Client: The target is the crossover junction endodeoxyribonuclease RuvC.

Target sequence: MIILGIDPGLARVGYGLIDCNMTQKKMLDCGIIKTSQDHNDGERMVEITRDLRYLINKWKPQIASVEKFFFYRSSTTIKVVQARGVVIMTLARFRVPILEFPPMQIKLAVTGSGKANKDEVSMAVIRELDLSKPPRPDDASDALAIALTAYYQQRIVK

Starting minibinder: QRLRGYTESTRRLIVRVATNLLRRARDNARSPEEYLAYEALYVGFTSDFAEFLRNPAEYSEEEIEAAAEQARQIERYLRENQ

Modelled complex:
């Protein structure tokens, strides 16, 4: 089963792909979708749609896992909510089922602590996927953690 | 008790922003790109709050305050861009 994890943002969208079964999990790919700063918000959303469609067609994920946002105060609310909307709309258009998790649940699932910092999450991702080095950039590491959370939710294992 | 009143006012704010402000901004969009931007904001906003709107009692005061702050930021954004 292939799971696509998404860490939404308008400037940068983190993505991570894992292949997993009842006993094993392996990273297939990770990275970012980067949008042009010279483009307006609508144009940036078209860029996200285009790159996400490419990833969906290439990997054909059975499930997408997306981070929830609204439980935290942020000065970037508009941009994150827009990016989440584009991601959700695109995944739905390709009929990819979507799971959503708040950050505390992601941290808990991957590290055992809902209060884990970024370094602890990154180290857990390295350990859980048997990686030789940290995923780069940090957005990609976060996206892999989001994908792992869907794996641990027992829907996939059972 | 106080939390319940605040929860309900926050729920009403979210519904008003989604139904009276975001939907109208989308419908009045001047270009396909602007329409996409408001539609994305609508989808991202409503999806993020869907569980809260169904089960508001499951949320802490801190979470409800963050939700209200997010809704007010979107409301402000719409006023400034309309």
């Amino acid at each position: 089963m292939i799971i696509l994890g998404i860490d939404p943002g308008l400037a940068r969208v983190g993505y991570g792909l894992i292949d997993c079964n009842m006993t094993q999990k392996k990273m297939l790919d990770c990275g970012i979708i980067k949008t042009s700063q010279d483009h307006n918000d609508g144009e940036r959303m078209v860029e996200i749609t285009r790159d996400l469609r490419y990833l969906i067609n290439k990997w054909k994920p059975q499930i997408a896992s997306v981070e929830k946002f609204f439980f935290y105060r942020s000065s970037t609310t508009i941009k994150v909510v827009q990016a989440r909307g584009v991601v959700i709309m695109t995944l739905a258009r390709f009929r990819v089922p979507i799971l959503e998790f708040p950050p505390m649940q992601i941290k808990l699932a991957v590290t055992g602590s809902g209060k884990a910092n970024k370094d602890e999450v990154s180290m857990a991702v390295i350990r859980e996927l048997d990686l030789s080095k940290p995923p780069r950039p940090d957005d990609a590491s976060d996206a892999l953690a989001i994908a792992l959370t869907a794996y641990y939710q027992q829907r996939i294992v059972k | 008790q106080r939390l319940r009143g605040y929860t309900e006012s926050t729920r009403r704010l979210i519904v008003r922003v989604a139904t009276n402000l975001l939907r109208r901004a989308r419908d009045n969009a001047r270009s396909p790109e602007e329409y996409l931007a408001y539609e994305a904001l609508y989808v991202g906003f409503t999806s993020d709050f869907a569980e809260f709107l169904r089960n508001p009692a499951e949320y802490s005061e801190e979470e409800i305050e963050a939700a209200a702050e997010q809704a007010r930021q979107i409301e402000r954004y719409l006023r400034e861009n309309q």

Consultant: All the structures and binding outcomes here are computed predictions, not measurements.

Client: What does Ala40→Tyr + Ile74→Thr do to the binder?

Consultant: Predicted affinity falls sharply, and no reliable binding pose emerges. Originally, Ala40 on the binder's second helix lies against target Gln82 and Gly85, while Ile74 on the third meets target Ile78 and Val81. A tyrosine ring may not fit so near the target's helix, but either mutation could be responsible.

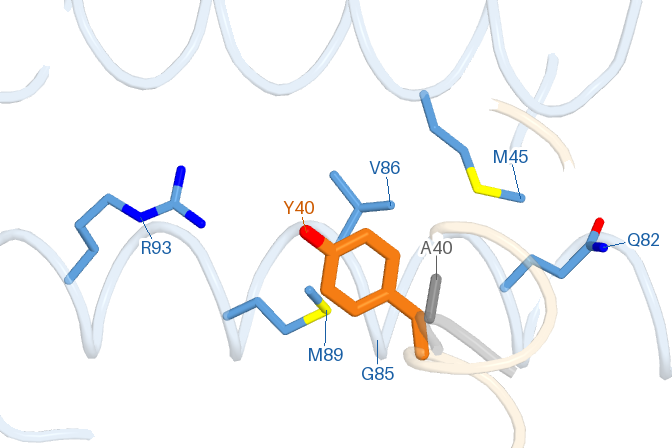
Ala40→Tyr overlaid on the earlier pose near target Met45, Gln82 and Gly85, with the old side chain gray, the new one orange and target residues blue. Each close-up shows one of several predicted models, with close polar atoms joined by dashes; the text counts only contacts that most of the models share.

Client: What about Glu39→Gln + Leu41→Ile + Ile74→Val?

Consultant: The calculation strongly disfavors it. Gln39 still meets target Met89, and Ile41 adds target Ile78 to leucine's contacts with Val81 and Gln82. The shorter Val74 only grazes target Ile78, and binder Ser47 loses its hydrogen bond to target Glu100. These modest changes don't readily explain so large a drop.

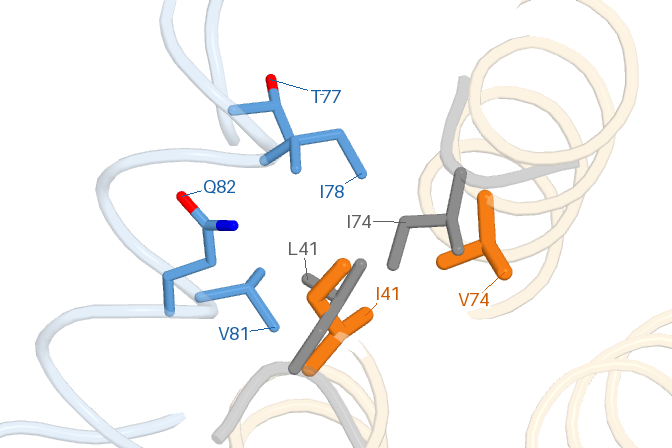
Leu41→Ile and Ile74→Val beside target Ile78, Val81 and Gln82.

Client: And Asp48→Gln, in the second helix?

Consultant: Predicted affinity rises, making this the best design so far. Asp48 has a salt bridge to target Arg84 and a hydrogen bond to the backbone of target Phe69, but sits near the target's negative Glu100. Neutral Gln48 simply rests against Arg84, while binder Ala37 gains a backbone hydrogen bond to target Gln82. Relieving the charge repulsion plausibly outweighs losing the salt bridge.

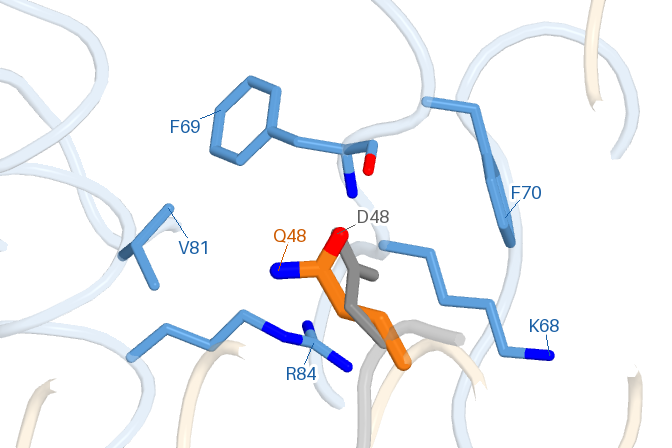
Asp48→Gln with target Phe69, Phe70 and Arg84.

Client: With Gln48 carried forward, how does Tyr59→Phe fare?

Consultant: Predicted affinity is essentially unchanged, so Tyr59 stays. Either ring at this binder loop position leans on target Phe70, suggesting that the hydroxyl adds little.

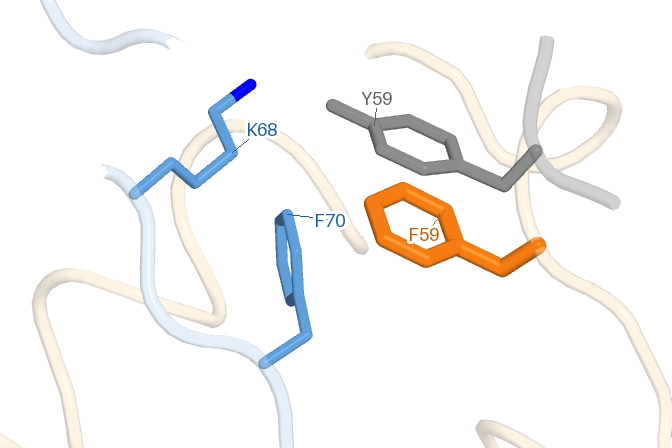
Tyr59→Phe near target Lys68 and Phe70.

Client: What happens with Ala37→Asn + Ala66→Trp?

Consultant: This mutant is disfavored by the calculation. Asn37 meets target Met45, giving up alanine's contact with target Asp41 and its backbone hydrogen bond to Gln82. Trp66 lies against target Tyr72, whereas alanine touches Phe71. Binder Ala40 also loses target Met45 and Val86, so the extra bulk at either site may unseat the second helix.

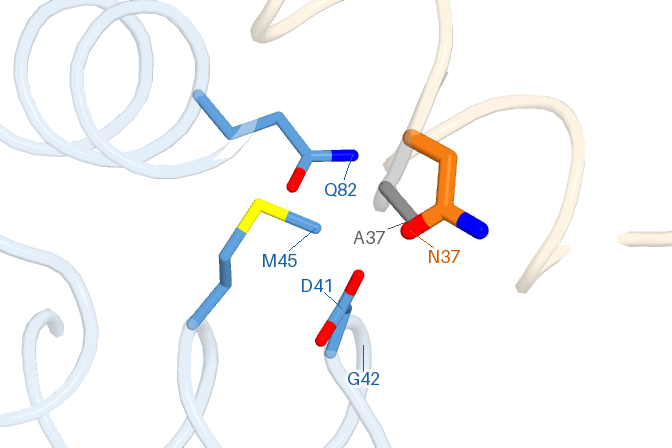
Ala37→Asn among target Asp41, Met45 and Gln82.

Client: How about Glu63→Tyr + Ala66→Gly, in the third helix?

Consultant: The calculation favors the pair, and both join Gln48 in the best design so far. Before, Glu63 touches target Phe70 and Ala66 touches target Phe71; afterward, both positions merely brush Phe71. Binder Gln70 gains target Thr77 but loses Val81. An aromatic ring could suit this phenylalanine-rich loop, yet the contacts don't account for the gain.

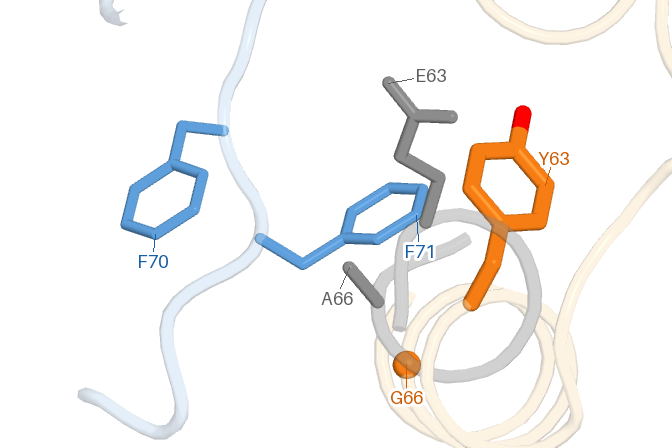
Glu63→Tyr and Ala66→Gly beside target Phe70 and Phe71.

Client: From there, what of Tyr59→Phe + Tyr63→Glu + Ile74→Ala?

Consultant: The calculation sees no real difference, so none is kept. Phe59 and Glu63 both settle against target Phe71, which the tyrosines touch little or not at all, while Ala74 keeps only a trace of isoleucine's contact with target Ile78. Gains and losses may cancel, but neither Tyr63 nor Ile74 looks indispensable.

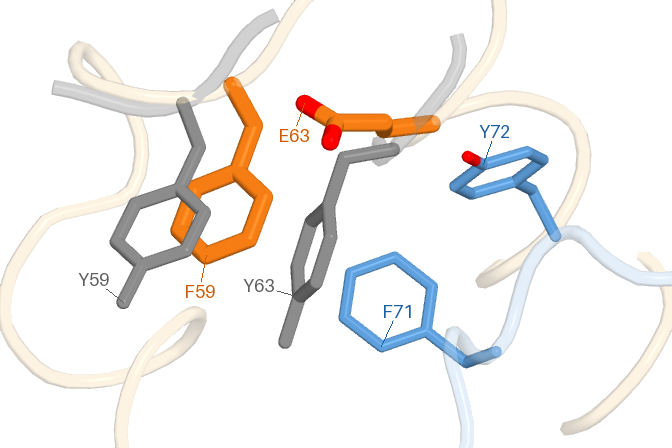
Tyr59→Phe and Tyr63→Glu near target Phe71 and Tyr72.

Client: What comes of Glu33→Ala + Ala40→Glu?

Consultant: There is a steep fall in predicted affinity, with no dependable pose. In the best design so far, Glu33 touches target Gly42, and Ala40 nestles among target Met45, Gln82 and Val86. Burying a longer, charged side chain in that largely nonpolar spot is probably costly, though Ala33 may contribute.

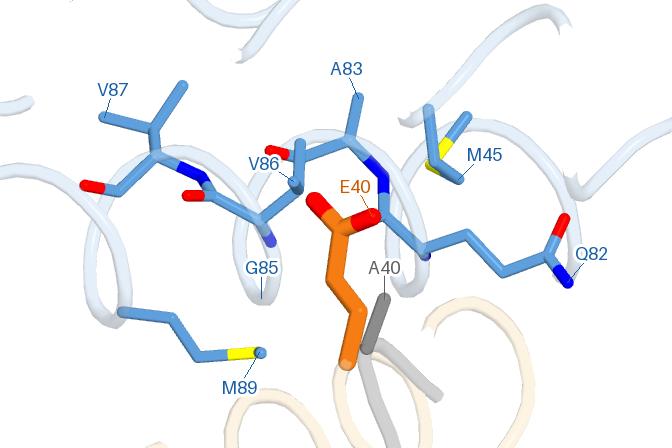
Ala40→Glu overlaid on the earlier pose, with target Met45, Gln82 and Val86.

Client: And Phe45→Leu + Phe49→Tyr + Arg79→Glu?

Consultant: Predicted affinity falls. Binder position 45 skims target Val81 either way, Tyr49 gains a faint contact with target Phe71, and position 79 has no lasting target contact before or after. Binder Ala40 loses target Met45, but the cause is unclear from the mutated residues' contacts.

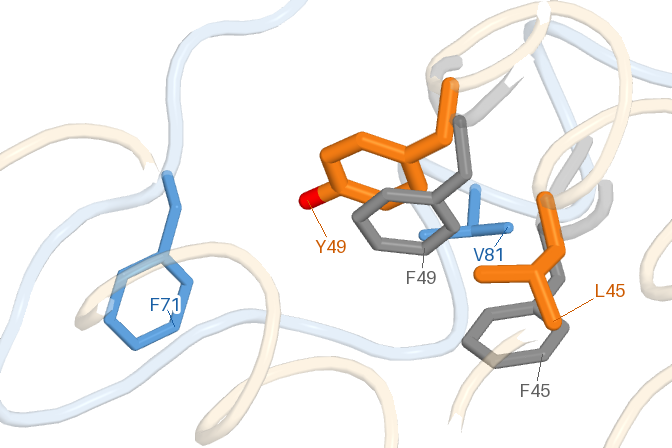
Phe45→Leu and Phe49→Tyr near target Phe71 and Val81.

Client: What does Ile74→Pro do?

Consultant: It is heavily disfavored by the calculation, which finds no convincing pose. Ile74 rests against target Ile78, but alanine's tolerance here argues against lost bulk as the cause. Proline lacks the backbone hydrogen a helix needs, and likely distorts the binder's third helix.

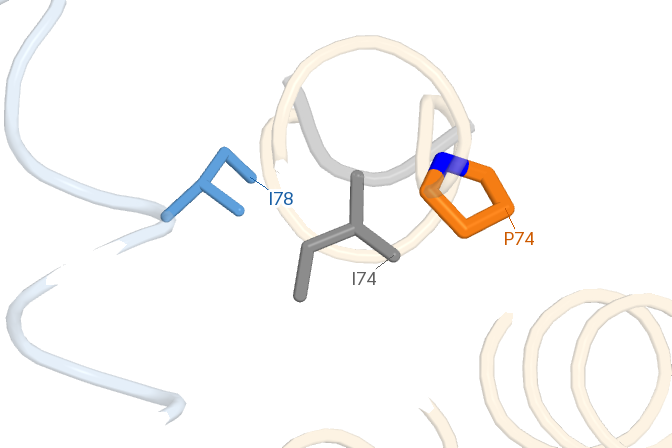
Ile74→Pro overlaid on the earlier pose beside target Ile78.

Client: How does Glu39→Trp + Phe49→Leu + Tyr63→Met turn out?

Consultant: The calculation disfavors it. Trp39 keeps the contact with target Met89, position 49 still has no stable partner, and Met63 engages target Phe70 and Phe71 more fully than tyrosine. However, binder Ala37 loses target Asp41, and Ala40 loses target Met45 and Val86. Extra contact at the loop apparently doesn't compensate.

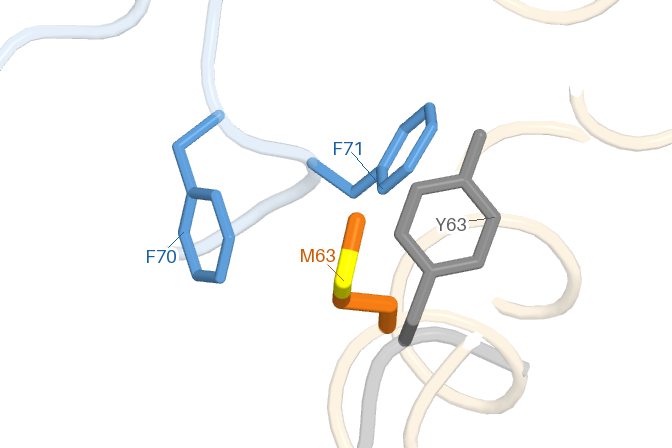
Tyr63→Met with target Phe70 and Phe71.

Client: What about Leu36→Met + Leu41→Ala + Gln73→Val?

Consultant: Down goes the predicted affinity. Met36 keeps target Met45 but loses Val46. Ala41 scarcely reaches target Ile78, Val81 and Gln82, which leucine covers. Val73 touches target Ser74 and Thr77 but cannot make glutamine's side-chain hydrogen bond to Thr77. Any of these losses could matter.

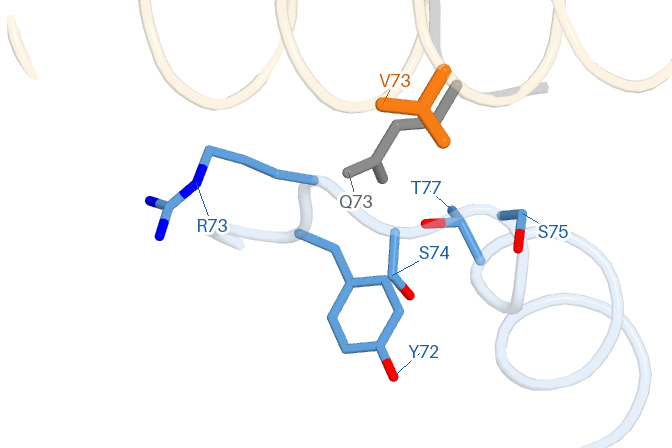
Gln73→Val near target Ser74 and Thr77, with the old binder overlaid on the new pose.

Client: And Glu33→Asp + Gln70→Arg?

Consultant: Predicted affinity falls a long way. Asp33 still touches target Gly42 but now sits near the like charge of target Glu43. Arg70 trades glutamine's partners, target Phe69 and Thr77, for Phe71 and Val81. Repulsion at one site and a long, charged side chain against nonpolar residues at the other may both hurt.

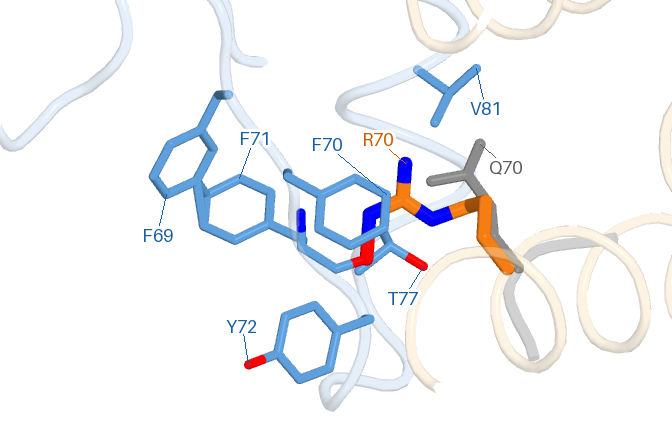
Gln70→Arg among target Phe69, Phe71, Thr77 and Val81.

Client: What happens with Glu33→Thr + Leu36→Ile + Gln70→His?

Consultant: This combination is disfavored by the calculation. Thr33 keeps target Gly42, but Ile36 holds only target Met45, losing Val46 as methionine does. His70 moves from target Phe69 and Thr77 to Phe71, and binder Gln73 loses its hydrogen bond to Thr77. The individual effects can't be separated.

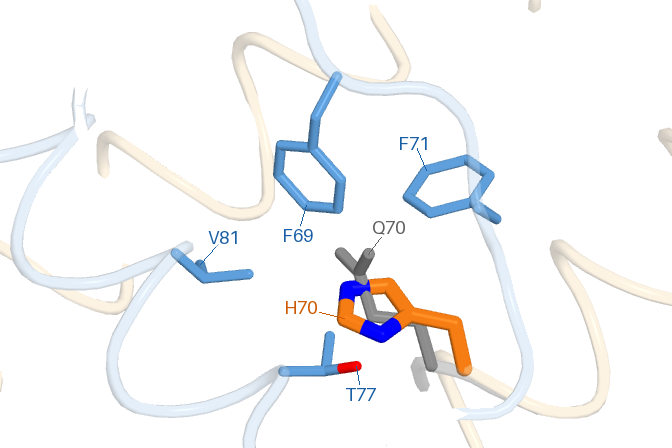
Gln70→His with target Phe69, Phe71 and Thr77.

Client: How does Asn20→Arg + Gln70→Thr + Ile74→Ala fare?

Consultant: Predicted affinity rises, and all three enter the best design so far. Position 20, in the first helix, has no persistent target contact either way. Thr70 keeps target Thr77 while releasing Phe69, and Ala74 retains target Ile78. Binder Gln48 now hydrogen-bonds to target Arg84 and the Phe69 backbone. Smaller side chains may let the third helix settle better, though no mutation earns the credit alone.

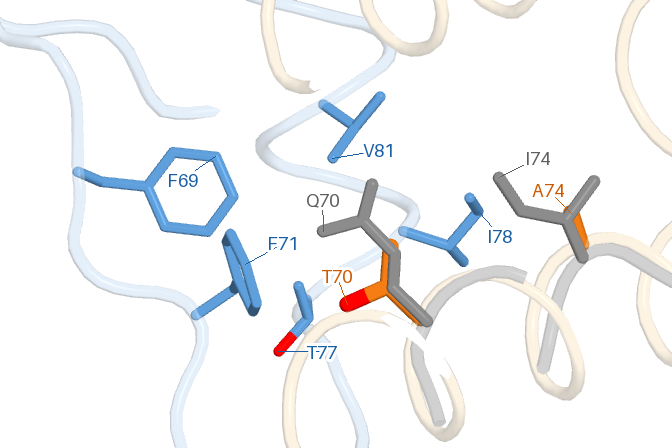
Gln70→Thr and Ile74→Ala near target Phe69, Thr77 and Ile78.

Client: On that design, what does Gln73→Tyr do?

Consultant: The calculation comes out strongly against it. Gln73 here hydrogen-bonds to the backbone of target Ser74, Thr77 and Ile78. Tyr73 keeps touching Ile78 but bonds to target Asp41 instead, and binder Gln48 and Phe49 lose target Phe71. Glutamine's amide seems to provide an anchor that the ring cannot replace.

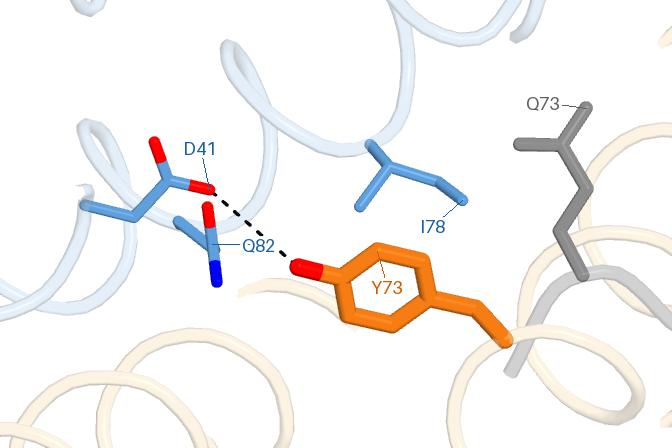
Gln73→Tyr near target Asp41 and Ile78, with the old binder overlaid on the new pose.

Client: And Ala40→Val?

Consultant: The fall in predicted affinity is large. The pose shifts, and Val40 meets target Gly85 in place of Met45, Gln82 and Val86. Binder Glu33, Leu36 and Ala37 lose contacts too. Even valine appears too big, consistent with the tyrosine and glutamate mutants.

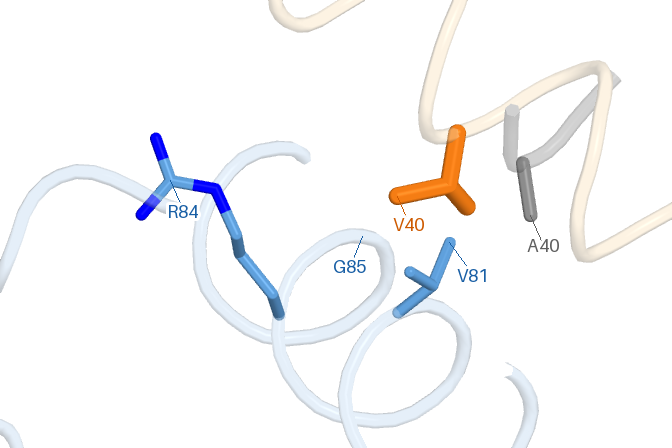
Ala40→Val near target Val81, Arg84 and Gly85, with the old binder overlaid on the new pose.

Client: Which design is best overall?

Consultant: The one carrying Asn20→Arg + Asp48→Gln + Glu63→Tyr + Ala66→Gly + Gln70→Thr + Ile74→Ala. Its predicted affinity is far above the starting design's, and its interface is modelled with confidence.

Final sequence: QRLRGYTESTRRLIVRVATRLLRRARDNARSPEEYLAYEALYVGFTSQFAEFLRNPAEYSEEYIEGAAETARQAERYLRENQ

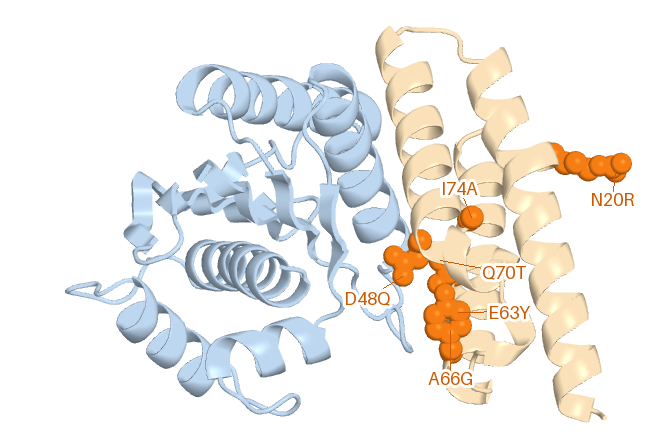
The final complex, with the target pale blue, the binder pale orange and side chains that differ from the start as orange spheres.

Client: So what does this target want from a binder?

Consultant: The predictions favor a closely seated second helix, with tiny Ala40 against target Met45, Gln82 and Val86. Around it, binder Leu36, Leu41 and Val43 supply nonpolar contacts, and Ala37 bonds to target Gln82 through its backbone. At binder position 48, they favor neutral glutamine, able to hydrogen-bond to target Arg84 and the Phe69 backbone.

Binder Phe49, Tyr63 and Ala67 cover target Phe71, though position 63 appears flexible. On the third helix, the predictions favor Gln73 for bonding to the target backbone, with compact Thr70 and Ala74 against target Thr77 and Ile78, although those two improve the design only as part of a group. Binder Tyr77 adds hydrogen bonds to target Asp41 and Gln82.

The clearest things to avoid in the binder are anything larger than alanine at 40, aspartate at 48 near target Glu100, tyrosine at 73 and proline at 74. With less certainty, the predictions also argue against arginine or histidine at 70 and aspartate at 33.